The starting design is a 71-residue helical minibinder, modelled against a PIN domain-containing protein.

Target: MILHHLVLDAPTLVALSGNRQVSALIHRANFETETRLWVPALSVLEAERELLGITEHVGQLDVMHTVDLDYPAVLAVAQLSRDGVPPGIGAAIHAARHLPEWGADALIATVAPKAYEERGLPVLDLNR

Starting binder: KLMYEIFLDVLARFLRRGDTDLERIRAAAIREVRRKVPLDPEHIESVVRLFVGEHAFLLEDPEYVEEIKRR

Computed backbone of the complex, before any changes:
């Protein structure tokens, strides 16, 4: 049974190869079967634009579950983008609001917690 | 998945002989991946660098090191 749903955003995927807390999270997810890591497809693409090889890296990690970019996600990300939210963060916002259709909000695990201030979303700050 | 398995095998070999020098590990992994994977050299180097970065902090944990050595 999955008890914890964590959504990773583009800044956090960029930090995967150089941040102690992000590396530790990935490692713990391999042992803790009640934790599931979600990566929005658009967040992966935005991270790849910053660091060559992110798509291959994420694809090698069995603990990473991709959130597809469907049309409702496109509409949500486009609206957030018009409000100044980068697509790699907007995709994480949309995923976090819609993955827990079964009654529980997903937690955004991020190195950029300020991007989510005043949005009413639960955030795990990976800088601490 | 072929690149990651090659990297982990190289990492295991270095750890078994007590060598945790990340630059030597990266260089060896790049050489092994280049032999087997038909991607351009810049792409291979970038991906292997990301693999090394993922594992670098974990090498401080003796239990993690022993787990990798058992490959």
């Amino acid at each position: 049974m999955i008890l914890h749903h964590l959504v990773l955003d583009a800044p956090t995927l960029v930090a995967l190869s150089g941040n102690r807390q992000v590396s530790a999270l990935i490692h713990r997810a391999n042992f803790e079967t009640e934790t599931r890591l979600w990566v929005p497809a658009l967040s992966v693409l935005e991270a790849e634009r910053e660091l060559l090889g992110i798509t291959e890296h994420v694809g090698q990690l069995d603990v990473m579950h991709t959130v597809d970019l469907d049309y409702p996600a496109v509409l949500a990300v486009a609206q957030l983008s018009r409000d100044g939210v980068p697509p790699g963060i907007g995709a994480a916002i949309h995923a976090a609001r819609h993955l827990p259709e079964w009654g529980a909000d997903a937690l955004i695990a991020t190195v950029a917690p300020k991007a989510y201030e005043e949005r009413g979303l639960p955030v795990l700050d990976l800088n601490r | 998945k072929l690149m990651y398995e090659i990297f982990l095998d190289v990492l295991a070999r270095f750890l078994r002989r007590g060598d945790t020098d990340l630059e030597r590990i990266r260089a060896a992994a790049i050489r092994e991946v280049r032999r087997k994977v038909p991607l351009d050299p810049e792409h291979i180097e970038s991906v292997v660098r990301l693999f090394v970065g993922e594992h670098a902090f974990l090498l401080e944990d003796p239990e993690y090191v022993e787990e990798i050595k058992r490959r």

The binder's third helix provides most of the interface. Its E42, H43, S46, V47, L50 and F51 lie along the target's L52 to Q60 stretch, while E54, F57 and L58 reach target residues between L16 and H27. On one flank, the binder's N-terminus meets target E56 and Q60 to D62. On the other, binder E60 pairs with target R20, and the fourth helix touches target H27 and F31.

All structures and changes in binding here come from computation, not experiment. Each trial makes swaps in the incumbent, the best design so far, and is judged against it.

What happens with K1W and E42A?

Result: The pair is predicted to impair binding severely. Tryptophan cannot keep K1's salt bridge to target D62, and alanine shortens a side chain that rests on target L52. The variant has no reliable placement, and neither swap can be singled out.

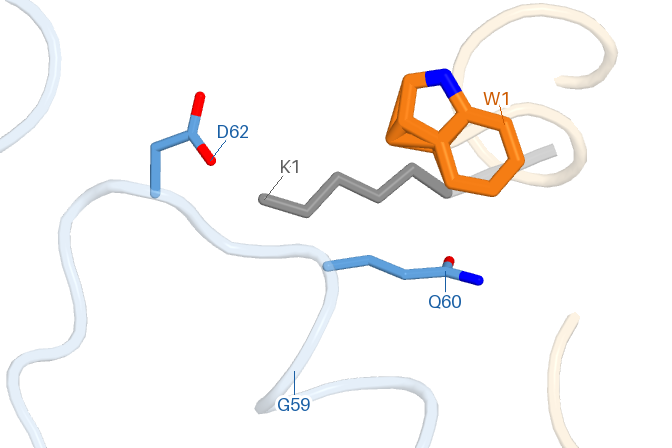
K1W near target G59, Q60 and D62, with the old side chain gray, the new one orange and target residues blue. In every panel, a dashed line is a polar contact in that particular model; the discussion ignores those that don't recur across predictions.

How does H43N fare?

Result: It ranks worse. In the third helix, H43 touches target L52 and hydrogen-bonds to target E56. The smaller asparagine may fill that space less well, though the new arrangement is too uncertain to tell.

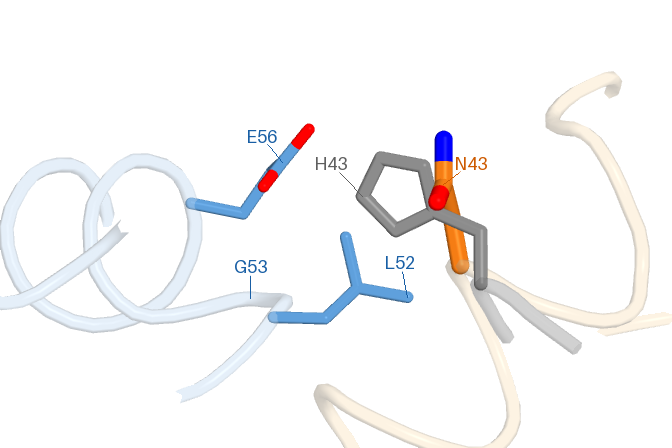
H43N with target L52, G53 and E56.

What about E42I with L50D?

Result: The calculation strongly disfavors them and cannot settle on a bound position. L50 nestles among target S17, G53, I54 and H57, where burying a charged aspartate would plausibly be costly. Any share due to E42I, beside target L52, is unknown.

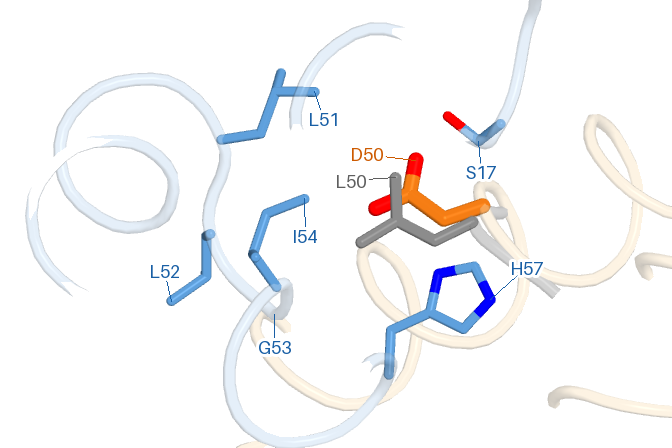
L50D, laid onto the earlier design's pose, with target S17, L51 to I54 and H57.

What do E42V, F51Y and L58Y do together?

Result: They are expected to hurt considerably. The original residues touch target L52, H57 and Q60, and H27, respectively. The tyrosines add bulk and hydroxyl groups that may not fit, but no dependable structure emerges to test that idea.

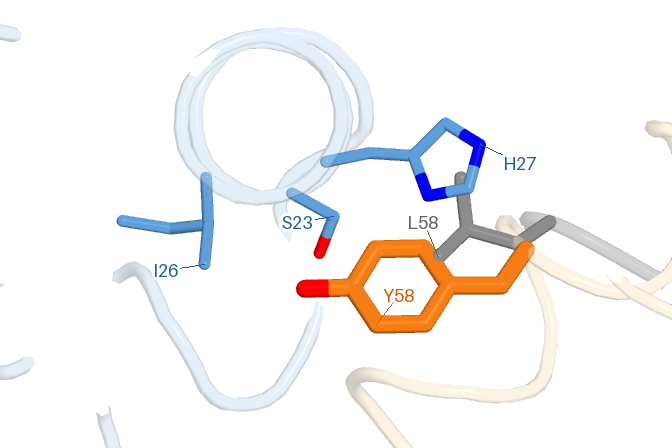
L58Y with target S23, I26 and H27.

How do K1T, H43N and E60D compare with the incumbent?

Result: This variant ranks far worse, and its placement is uncertain. It removes the charge facing target D62, repeats the unfavorable H43N and shortens the loop residue paired with target R20. Their separate costs cannot be resolved.

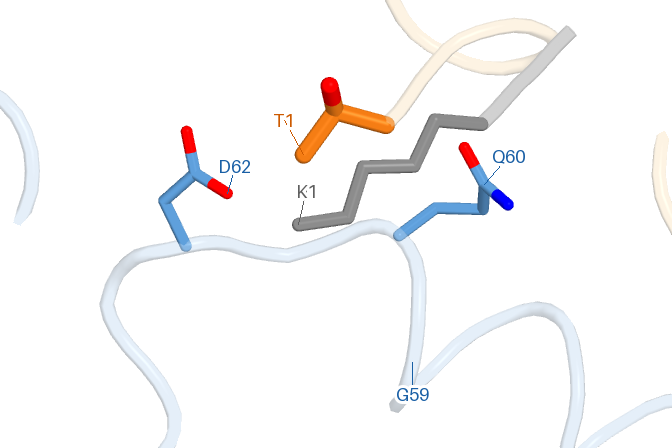
K1T with target G59, Q60 and D62.

What follows from K1V and M3F?

Result: The design is predicted to bind more weakly. Valine gives up the charge pairing with target D62, and a rigid ring replaces the flexible methionine against target E56. Either could matter, as the model leaves the new contacts unresolved.

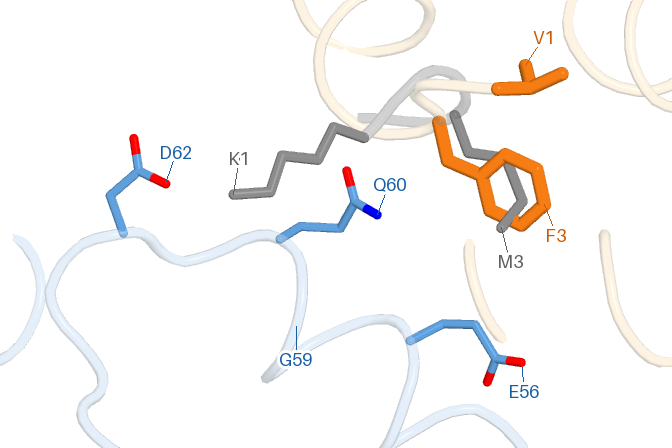
K1V and M3F, laid onto the earlier design's pose, with target E56, G59, Q60 and D62.

What is the effect of E54R with L58E?

Result: The pair is strongly disfavored by the calculation. E54 touches target L16 and hydrogen-bonds with target S23 and H57, while L58 leans on target H27. Arginine may be too long for the first site and glutamate too polar for the second, though no trustworthy pose confirms either.

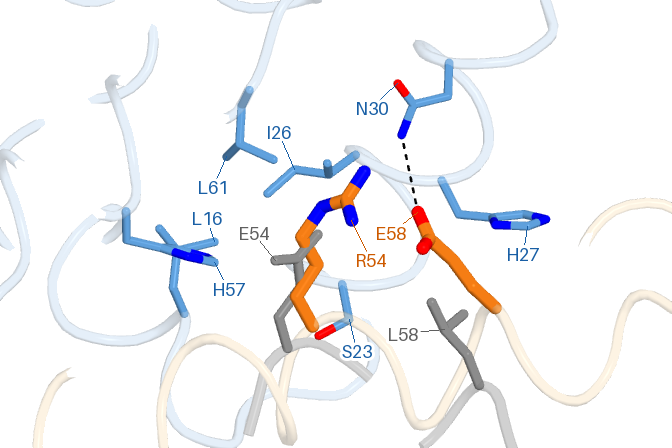
E54R and L58E with target residues including L16, S23, H27 and H57.

What does Y64R do?

Result: It is expected to hurt. In the fourth helix, Y64 lies against target H27. A flexible, charged arginine probably replaces that ring poorly, although the variant's position remains in doubt.

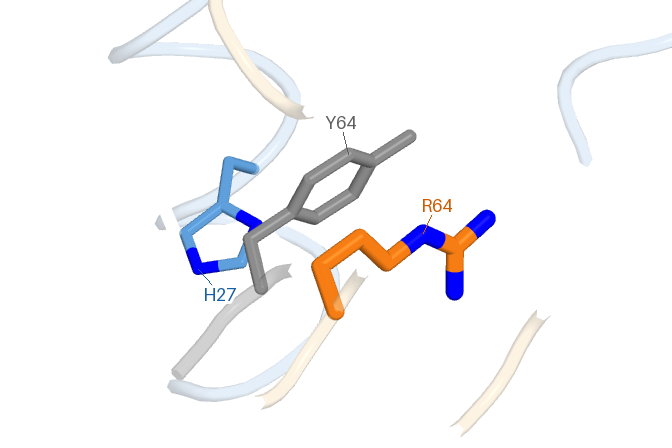
Y64R with target H27.

What comes of H43E and E54Q?

Result: They are predicted to improve binding, and both enter the incumbent. Q54 keeps the hydrogen bonds to target S23 and H57 and gains one between its backbone and that of target L16. E43 loses the histidine's contacts and puts a negative charge near target E56. A neutral residue at 54 may outweigh that repulsion, but neither swap is tested alone.

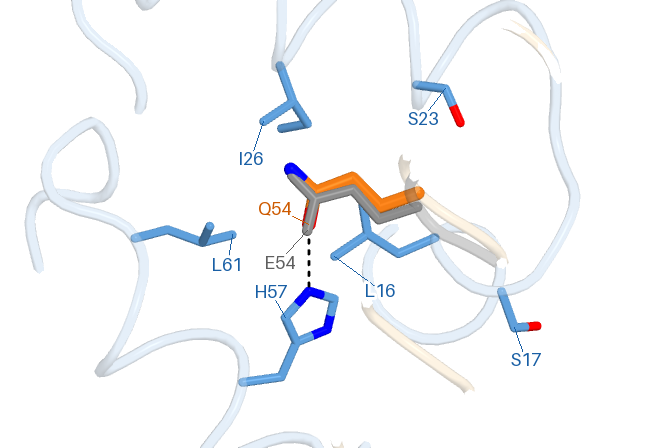
E54Q with target L16, S17, S23, I26, H57 and L61.

What if the next swap is Q54V?

Result: Binding is predicted to weaken sharply, with no credible pose. Valine is short, branched and unable to hydrogen-bond through its side chain. The site seems to need the reach and polarity that glutamate and glutamine offer toward target H57.

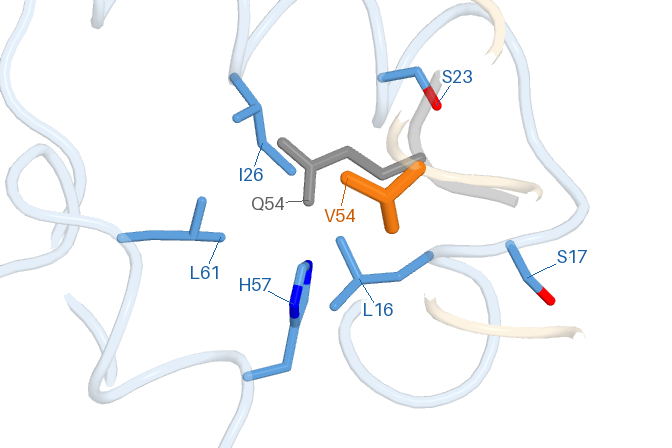
Q54V with target L16, S17, S23, I26, H57 and L61.

How do Y4F and F51M perform?

Result: Together they rank worse. F4 preserves the tyrosine's contacts with target Q60 and L61. M51 still touches target H57 but no longer Q60, and binder K1 loses its hold on target G59 and Q60. The missing ring at 51 is a plausible, unproven cause.

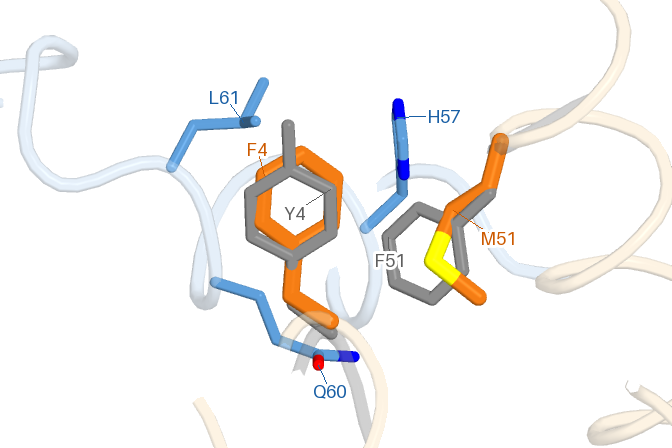
Y4F and F51M with target H57, Q60 and L61.

What changes with F57P and E60D?

Result: The calculation favors them, so both carry forward. P57 keeps the contacts with target G18, N19 and R20 and adds a backbone hydrogen bond involving R20. D60 retains the salt bridge to that arginine, and binder G53 gains a backbone hydrogen bond to target G18. The shorter side chains may let the helix end sit closer to this target loop.

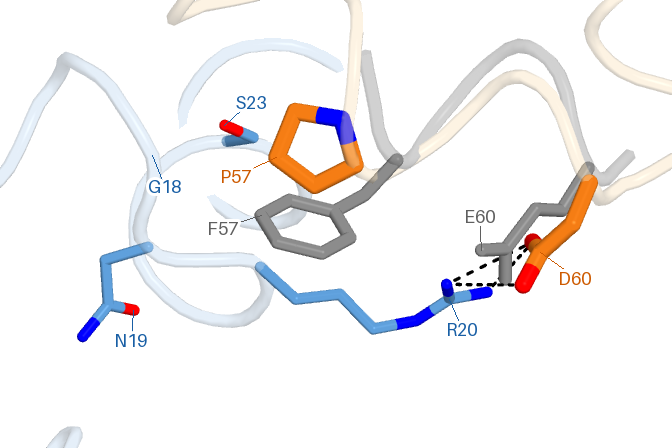
F57P and E60D with target G18, N19, R20 and S23.

Where does Y4M leave the design?

Result: It is predicted to bind more tightly and becomes the incumbent. In the first helix, M4 keeps the backbone hydrogen bond with target Q60 but drops the contact with target L61, while binder Q54 now presses against target H57. These shifts do not clearly explain the gain.

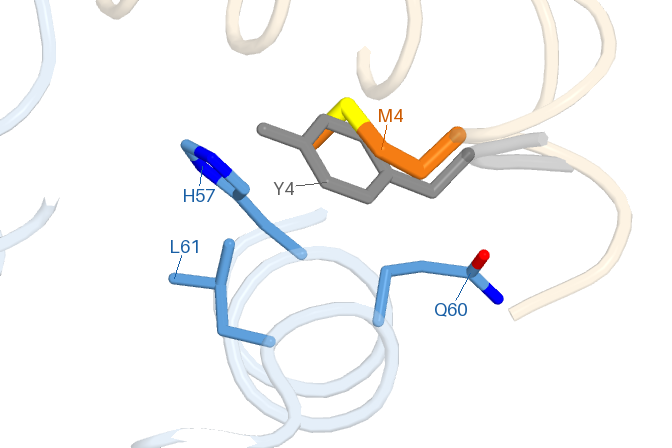
Y4M with target H57, Q60 and L61.

What does the calculation make of L58F?

Result: It ranks far worse. Phenylalanine touches the same target residues as leucine, S23, A24 and H27, but binder G53 loses its bond to target G18 and Q54 fits less closely against target H57. The larger ring may wedge the helix away.

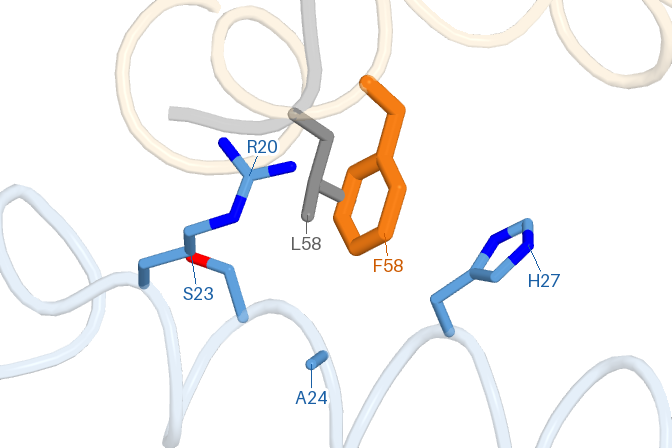
L58F with target R20, S23, A24 and H27.

What about K1G with E67H?

Result: Predicted binding is essentially unchanged, and the incumbent stays. G1 loses the salt bridge to target D62 but bonds to the backbone of target Q60. H67 trades a hydrogen bond to target H27 for packing against it, and still touches target F31. Gains and losses may cancel.

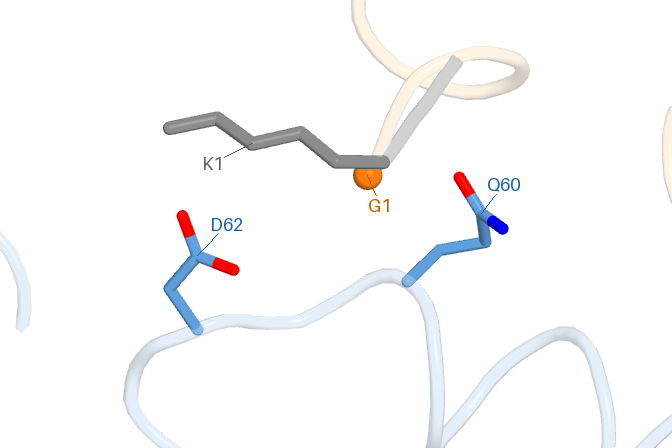
K1G with target Q60 and D62.

How does P57K turn out?

Result: It is expected to hurt greatly, leaving the binder without a convincing placement. P57 sits against target G18 and R20. Phenylalanine and proline are both accommodated here, so lysine's positive charge beside that arginine is a likely problem.

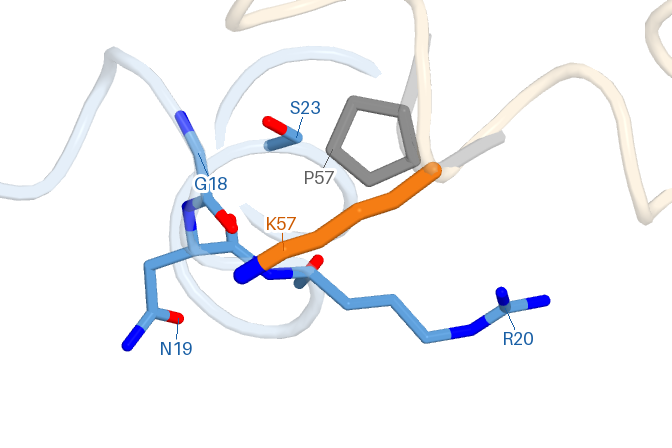
P57K, laid onto the earlier design's pose, with target G18, N19, R20 and S23.

What happens when K1G joins S46T and Y64F?

Result: The variant ranks about level and is not adopted. G1 replaces the salt bridge with backbone hydrogen bonds to target Q60 and D62, while binder E5 comes near D62's like charge. T46 and F64 keep their predecessors' contacts with target L52 and H27, respectively.

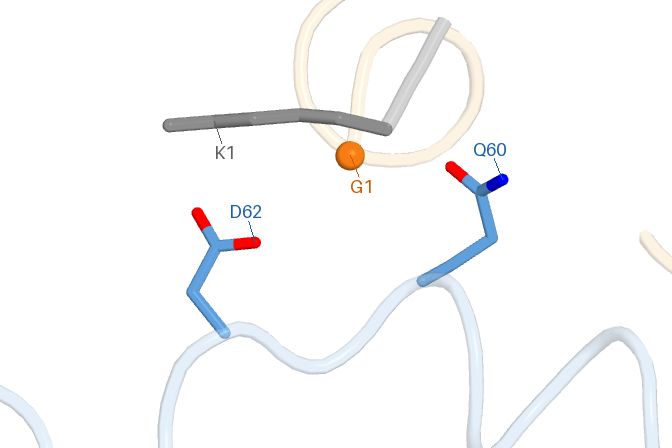
K1G with target Q60 and D62.

And S46T, Y64F and E67H together?

Result: They are predicted to improve binding, and all are kept. T46 stays against target L52, while F64 and H67 both lie against target H27, with position 67 giving up its hydrogen bond there and its contact with target F31. Extra nonpolar contact may help, but no swap is isolated and the contacts explain little.

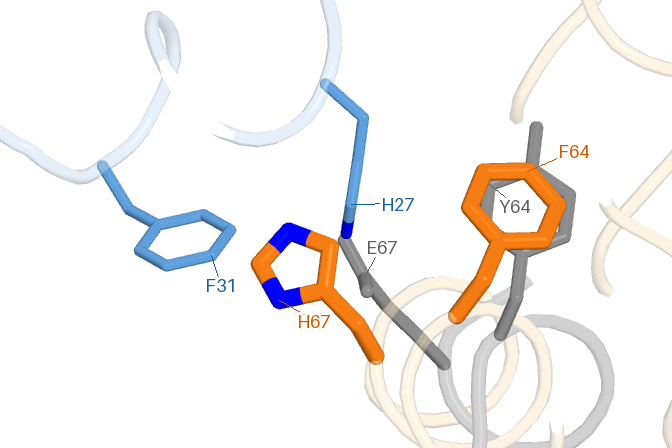
E67H and Y64F with target H27 and F31.

This last incumbent is the best design overall. It ranks far better than the start and has a confidently predicted interface, carrying Y4M, H43E, S46T, E54Q, F57P, E60D, Y64F and E67H.

Final binder: KLMMEIFLDVLARFLRRGDTDLERIRAAAIREVRRKVPLDPEEIETVVRLFVGQHAPLLDDPEFVEHIKRR

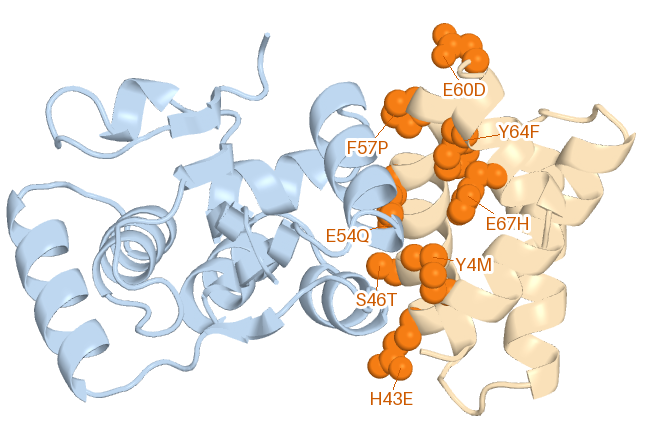
The whole final complex, with the target pale blue, the binder pale orange and side chains that differ from the start as orange spheres.

For this target, the predictions favor a close-fitting third helix. Binder position 54 suits a polar side chain of glutamine's length reaching target H57, and position 58 suits leucine against target S23, A24 and H27. Proline at 57, with aspartate at 60, complements the target's G18 to R20 loop. Leucine at 50 and phenylalanine at 51 are worth keeping beside target H57, though they are only tested in combinations.

On the flanks, the calculations favor methionine at binder position 4 and, as a group, threonine at 46 against target L52 with rings at 64 and 67 against target H27. The salt bridge from position 1 to target D62 appears dispensable. The clearest swaps to avoid, each predicted to impair binding by itself, are asparagine at 43, valine at 54, lysine at 57, phenylalanine at 58 and arginine at 64.